Q: One glutamate sits amid the largely hydrophobic strand residues at this site on an ABM domain-containing protein from Anaerolineae.

The target sequence is: MIVGTMDPRNATTREDRLMIVVQGDFTIKPGKRDEAIAAMTKVAKATQQEAGCIRYNFYADLEDPNRFIVYEEWESQAHLDAHLASDNPPPHMVEFRKANENIRESADVHFMTAERIQR

The starting nanobody is: QVQLQESGGGLVQAGGSLRLSCATSTHLLSLGTMAWFRQAPGKEREFVAVLEGYFGNTDYANSVKNRFTISRDNAKNTVYLQMNSLKPEDTAVYYCAASNKWNRRLKEEDYDNWGQGTQVTVSS

The predicted pose of the binder on its target:
Amino acid sequence: MIVGTMDPRNATTREDRLMIVVQGDFTIKPGKRDEAIAAMTKVAKATQQEAGCIRYNFYADLEDPNRFIVYEEWESQAHLDAHLASDNPPPHMVEFRKANENIRESADVHFMTAERIQR
Amino acid sequence: QVQLQESGGGLVQAGGSLRLSCATSTHLLSLGTMAWFRQAPGKEREFVAVLEGYFGNTDYANSVKNRFTISRDNAKNTVYLQMNSLKPEDTAVYYCAASNKWNRRLKEEDYDNWGQGTQVTVSS
């Protein structure tokens, strides 16, 4: 029987233990900033309640009023995949995608794996 | 580089449906924008549908709007094109393409990774 080799010491990969970090840089269409902030505020509050969401917020650039970043931390790739799903998406993501069609000009998105350093 | 592989093409009667798949060699979220193009015999390659990779916004050529749907399954690293109400004029080789830019309004030259294509033939 080789069941004993499946103990917890051998079952978890490094990839399973790492959180996922996302940084998205976007620009907003001229004249759409107030609409964008409202939509981003709403989707961030809802996303923070999703399973596996550690952090999710938007931040404004100090020099360019139409430039924002989103910063996200997820417990796993599977949680992020569910957040961004095409089939059975979270209702707040459906709503945000509709709003986003009229407000966003461009995006540049980076995906990383990370471990939080404690002490 | 990223490998794209289309499948699901074939022969179908007018009014029928097919679903095309585009499997990728890397996680879909590491790709910016995914699109389907098609090329009929003797014609230039033309845009069909696009999915922007982060928020999942989509767009379609007018000729396929309301009949075709682009979607993705992130866990399977696969993009789909569901084609309903097929017409003989939909007959073409269908190509999956990817760009590292996040924009639904990319030009064909902005797509730097292409699959080999899958044949769709719609008979009357």

With each chain numbered sequentially, rather than by an antibody scheme, how do they meet?

A: That glutamate, target E72, hydrogen-bonds to binder Y54 in CDR2. All three CDRs and some framework residues touch the surrounding helices, strands and loops. Every structure and binding outcome here is computed, not measured.

Q: The first mutant is H27K+Y54I. Binder H27 hydrogen-bonds to target Q77 and D81, while Y54 lies against target V22, V109 and F111 besides reaching E72. What happens?

A: It ranks far worse than the start, with no reliable bound arrangement. Lost hydrogen bonds may contribute, but the two swaps cannot be separated.

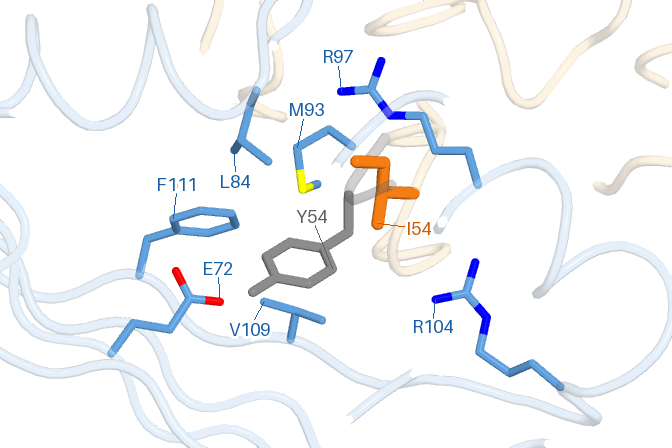
Y54I near target E72, V109 and F111, with the old side chain gray, the new one orange and target residues blue. Dashes in these pictures mark polar contacts in a single prediction; the text follows the consensus of the predictions, so the two can differ.

Q: What about Y54R alone, replacing the ring that reaches target E72?

A: It is predicted to weaken binding greatly, and its placement is uncertain. Arginine could in principle pair with glutamate, but its charge probably suits the hydrophobic surroundings poorly.

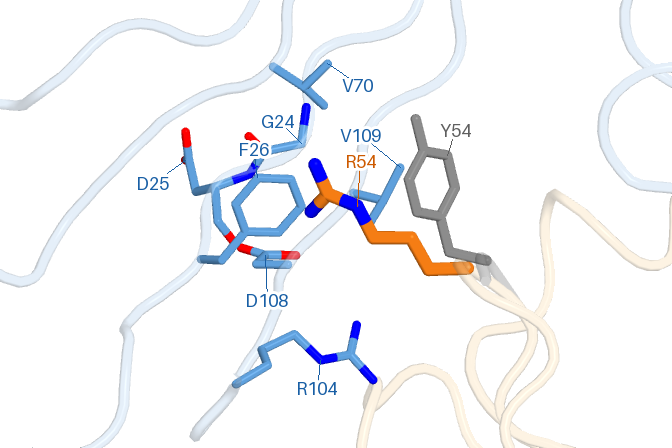
Y54R laid onto the earlier design's pose, near target F26, V70 and V109.

Q: In L29G+L51F+F55R, the old L29 touches target L80, L84 and F111, and L51 grazes target S86. F55 meets target F26, F96, N100 and R104, with a backbone hydrogen bond to R97. How does it fare?

A: It ranks far worse, without a dependable complex. Removing leucine's side chain and putting a charge beside aromatic rings are plausible costs, though no swap is isolated.

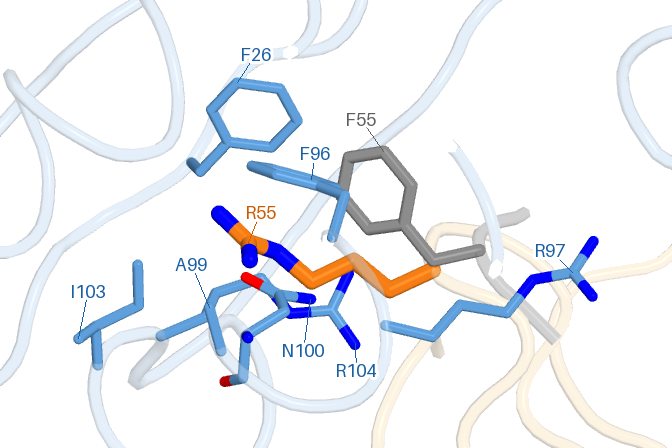
F55R overlaid on the earlier design's pose, beside target F26, F96 and R104.

Q: And H27Y+F55E, changing the partners of target Q77 and D81, and of target F26 and F96?

A: This pair is expected to reduce affinity. Its contacts cannot be trusted. Glutamate may be costly to bury beside phenylalanines, but H27Y could also matter.

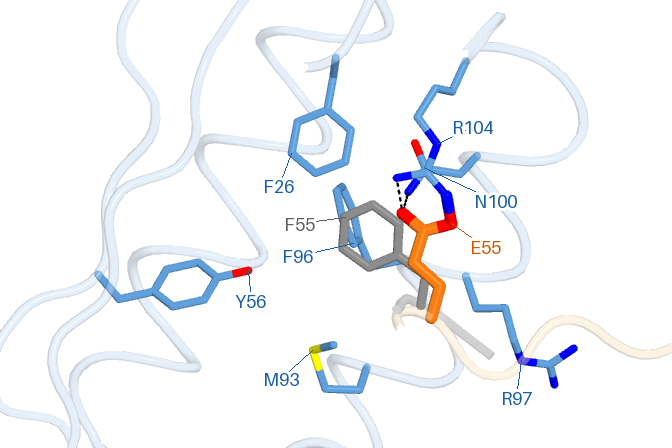
F55E with target F26, F96, R97 and R104.

Q: Binder G56 only brushes target R97. What does G56P do?

A: It ranks about the same, so the start remains the current lead. Proline rests against target S86, binder N74 gains a hydrogen bond to the target D81 backbone, and Y54 loses target V22. The loop apparently tolerates a stiffer residue.

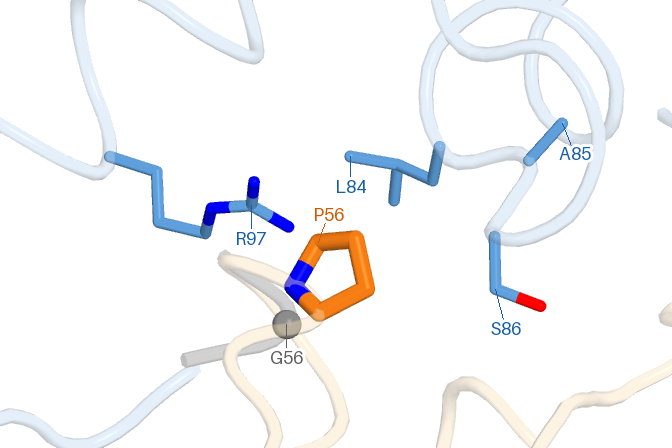
G56P near target S86 and R97.

Q: Y54L puts leucine where tyrosine meets target V22, E72, V109 and F111. What follows?

A: Predicted binding weakens sharply, and no convincing pose emerges. Hydrophobicity alone seems insufficient here, since leucine lacks both the flat ring and the hydroxyl that can reach target E72.

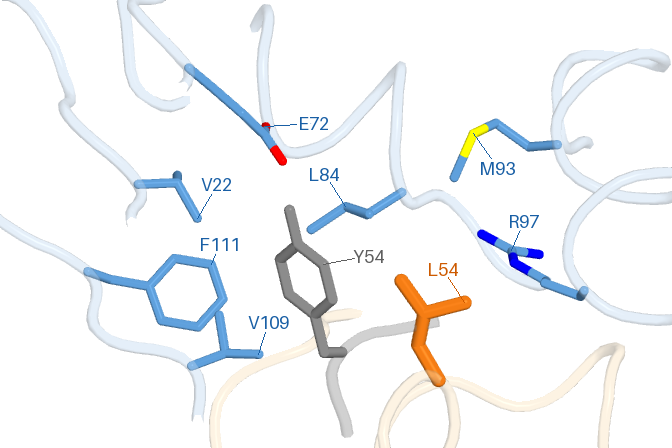
Y54L among target V22, E72, V109 and F111.

Q: How about L29D+Y54I, changing that tyrosine and the leucine against target L80, L84 and F111?

A: It ranks far worse and cannot be placed reliably. Aspartate probably clashes with the nonpolar character of that patch, although losing Y54 could be enough by itself.

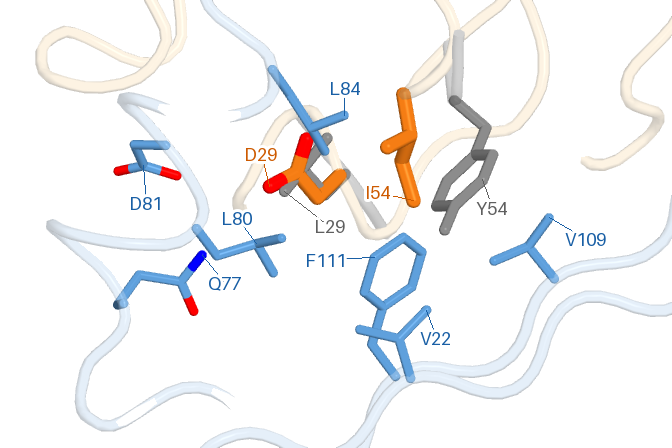
L29D+Y54I laid onto the earlier design's pose, with target L80, L84, V109 and F111.

Q: Binder N57 hydrogen-bonds to the backbone of target R97 and touches target E101. What does N57G change?

A: Expected affinity is essentially unchanged, and the swap is not kept. Glycine holds no steady contact and Y54 loses target V22, but binder F55 gains target A107 and N74 bonds to the target D81 backbone. These shifts may offset each other.

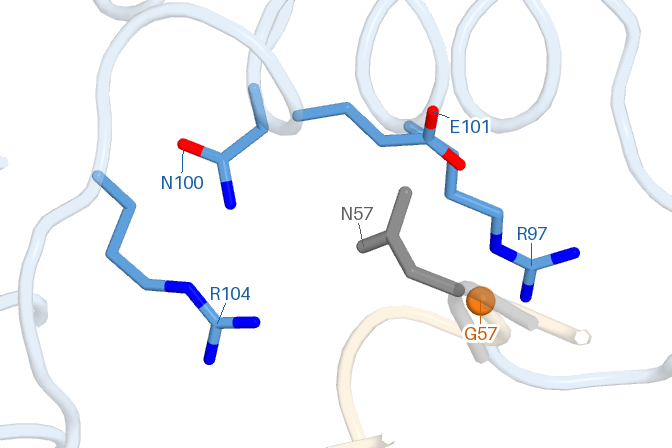
N57G beside target R97, N100 and E101.

Q: Binder N103, in CDR3, has no consistent target contact. How does N103D do?

A: It is predicted to strengthen binding and becomes the current lead. The aspartate has no steady partner either, but binder Y54 gains target F26, and binder R104 gains target E101. An indirect effect on loop position is possible.

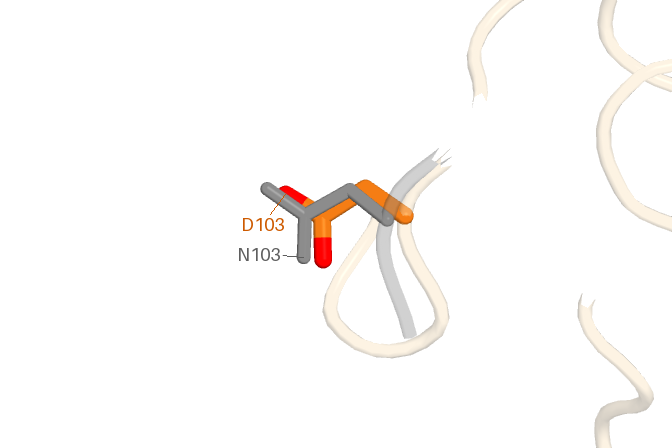
N103D, with no target residue close enough to draw.

Q: In this lead, binder W102 lies along target D108, V109 and F111. What about W102Y?

A: It ranks level with the lead, so tryptophan stays. Tyrosine contacts target A107 and V109, suggesting that a smaller aromatic ring can also serve along this strand.

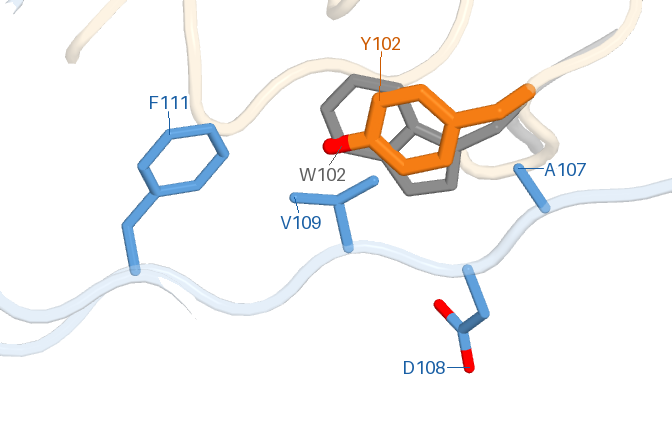
W102Y against target A107, D108, V109 and F111.

Q: L29E+F55V changes the leucine against target L80, L84 and F111 and the ring against target F26 and F96. What is the prediction?

A: It is expected to reduce affinity greatly, with no trustworthy pose. Charge at binder position 29 may be unfavorable, and valine may be too short at 55, but their shares are unknown.

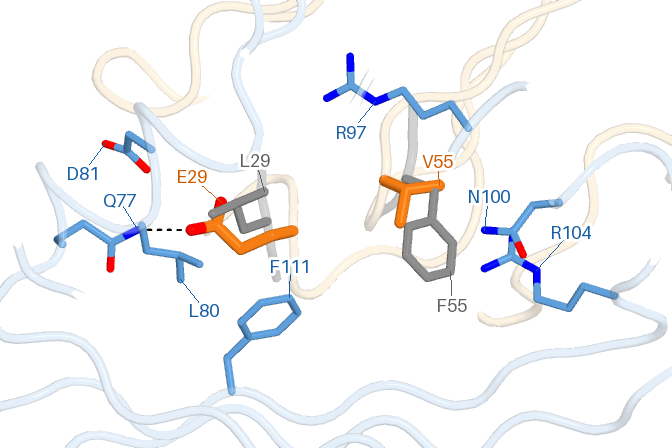
L29E+F55V near target L80, R97, N100 and F111.

Q: And F55L alone, where phenylalanine touches target F26, F96, N100 and R104?

A: It ranks better and joins N103D in the current lead. Leucine keeps target F96, N100 and the backbone hydrogen bond to R97, while giving up F26 and R104. Binder N57 now also rests against target R97. Perhaps the smaller hydrophobic side chain lets the loop settle more comfortably.

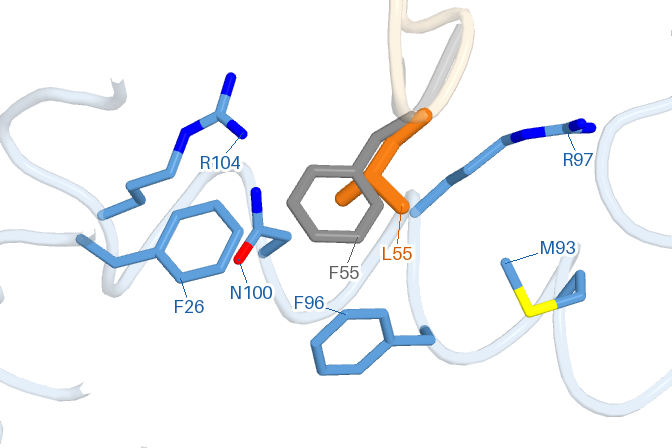
F55L among target F26, F96, R97 and N100.

Q: Binder W102 now touches target A107, D108 and V109, while binder D110 has no steady partner. How does W102Y+D110E compare?

A: The pair is expected to enhance affinity, and both swaps carry forward. Tyrosine touches the same residues, and E110 makes no lasting contact, so the contacts do not explain the gain. W102Y alone is neutral in the earlier lead, leaving D110E, the combination or the changed background as possible causes.

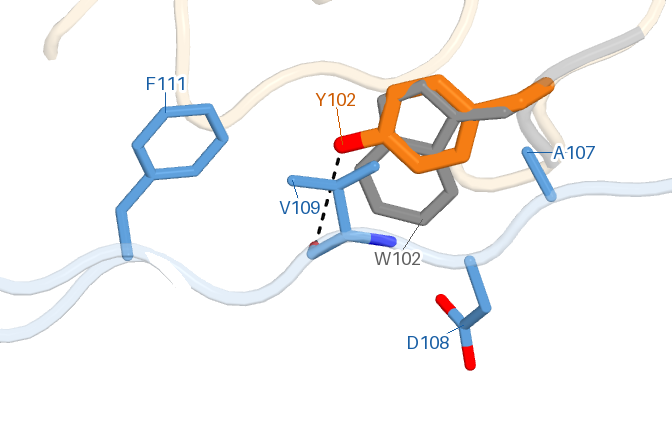
W102Y alongside target A107, D108, V109 and F111.

Q: Binder S30, in CDR1, just grazes target F111. What does S30G do?

A: Predicted binding stays about the same, and serine is retained. Glycine still skims target F111, while binder Y102 loses target D108. The serine side chain seems to contribute little.

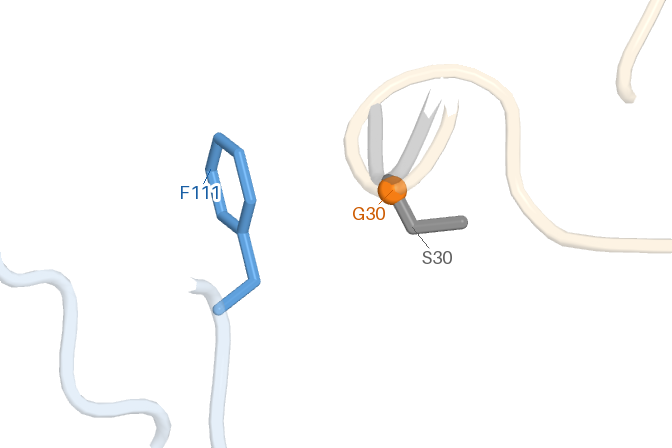
S30G beside target F111.

Q: What about R105G, at a CDR3 position with no stable target contact?

A: It ranks better and becomes the current lead. Glycine makes no stable contact itself, but binder Y102 gains target F111 and a backbone hydrogen bond to target R104, and binder D103 reaches target S106. Added flexibility or the loss of positive charge may help these neighbors approach.

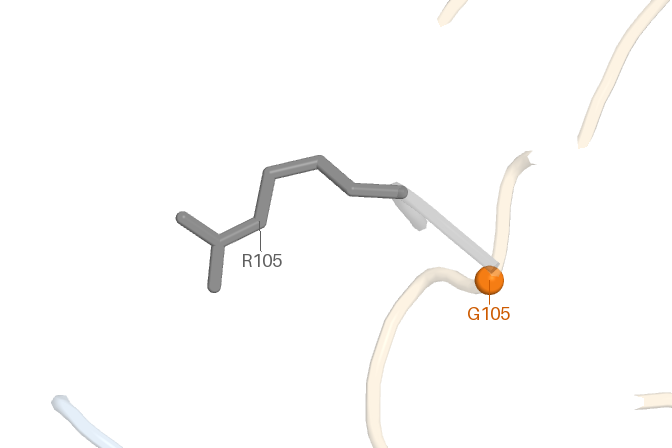
R105G, with no target residue near enough to show.

Q: In L28I+R104L+L106Y, the old binder R104 forms a salt bridge with target E101, while L28 and L106 lack steady target contacts. How does it fare?

A: It is predicted to strengthen binding, and all three swaps are kept. None of the new residues holds a steady target contact, the salt bridge disappears, and binder Y54 loses target F111. These contacts do not account for the improvement, and no single swap can take credit.

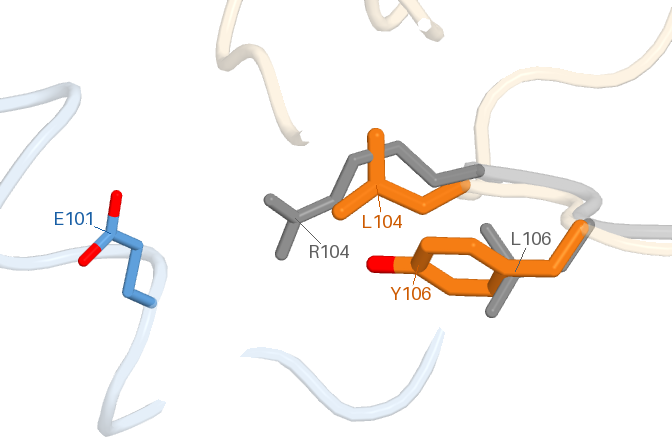
Binder R104L+L106Y with target E101.

Q: Which design ranks best overall?

A: The one carrying L28I+F55L+W102Y+N103D+R104L+R105G+L106Y+D110E ranks far better than the start and has a confidently predicted interface.

Its sequence is: QVQLQESGGGLVQAGGSLRLSCATSTHILSLGTMAWFRQAPGKEREFVAVLEGYLGNTDYANSVKNRFTISRDNAKNTVYLQMNSLKPEDTAVYYCAASNKYDLGYKEEEYDNWGQGTQVTVSS

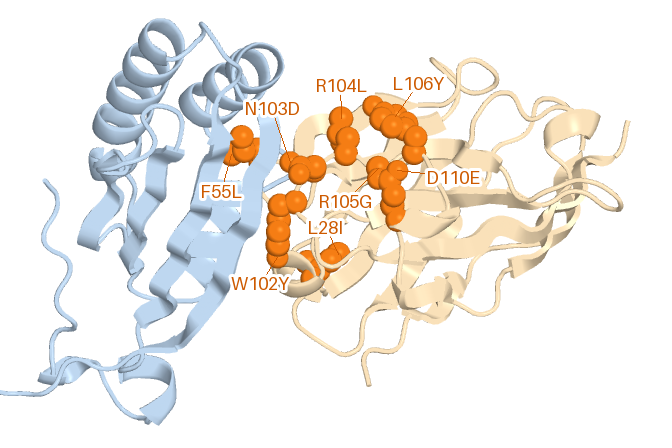
The final complex, with the target pale blue, the binder pale orange and side chains that differ from the start as orange spheres.

Q: What does this target want from a binder?

A: The predictions favor tyrosine at binder position 54, hydrogen-bonding to target E72 amid F26, L84 and V109. They favor leucine at 55 against target F96 and N100, and accept tyrosine or tryptophan at 102 along the strand around target V109. Binder L29 covers target L80, L84 and F111, though its replacements all come with other swaps.

Polar contacts surround this core. In the final design, binder E52 and D103 form salt bridges with target R104, binder H27 bonds to target Q77 and D81, and framework R72 and N74 bond to the backbone of target L84. CDR3 positions without direct contacts also matter, with glycine preferred to arginine at 105.

The predictions argue most clearly against an aliphatic residue or arginine at binder position 54. Less certainly, they favor keeping charge away from positions 29 and 55 and leaving a hydrophobic side chain at 29.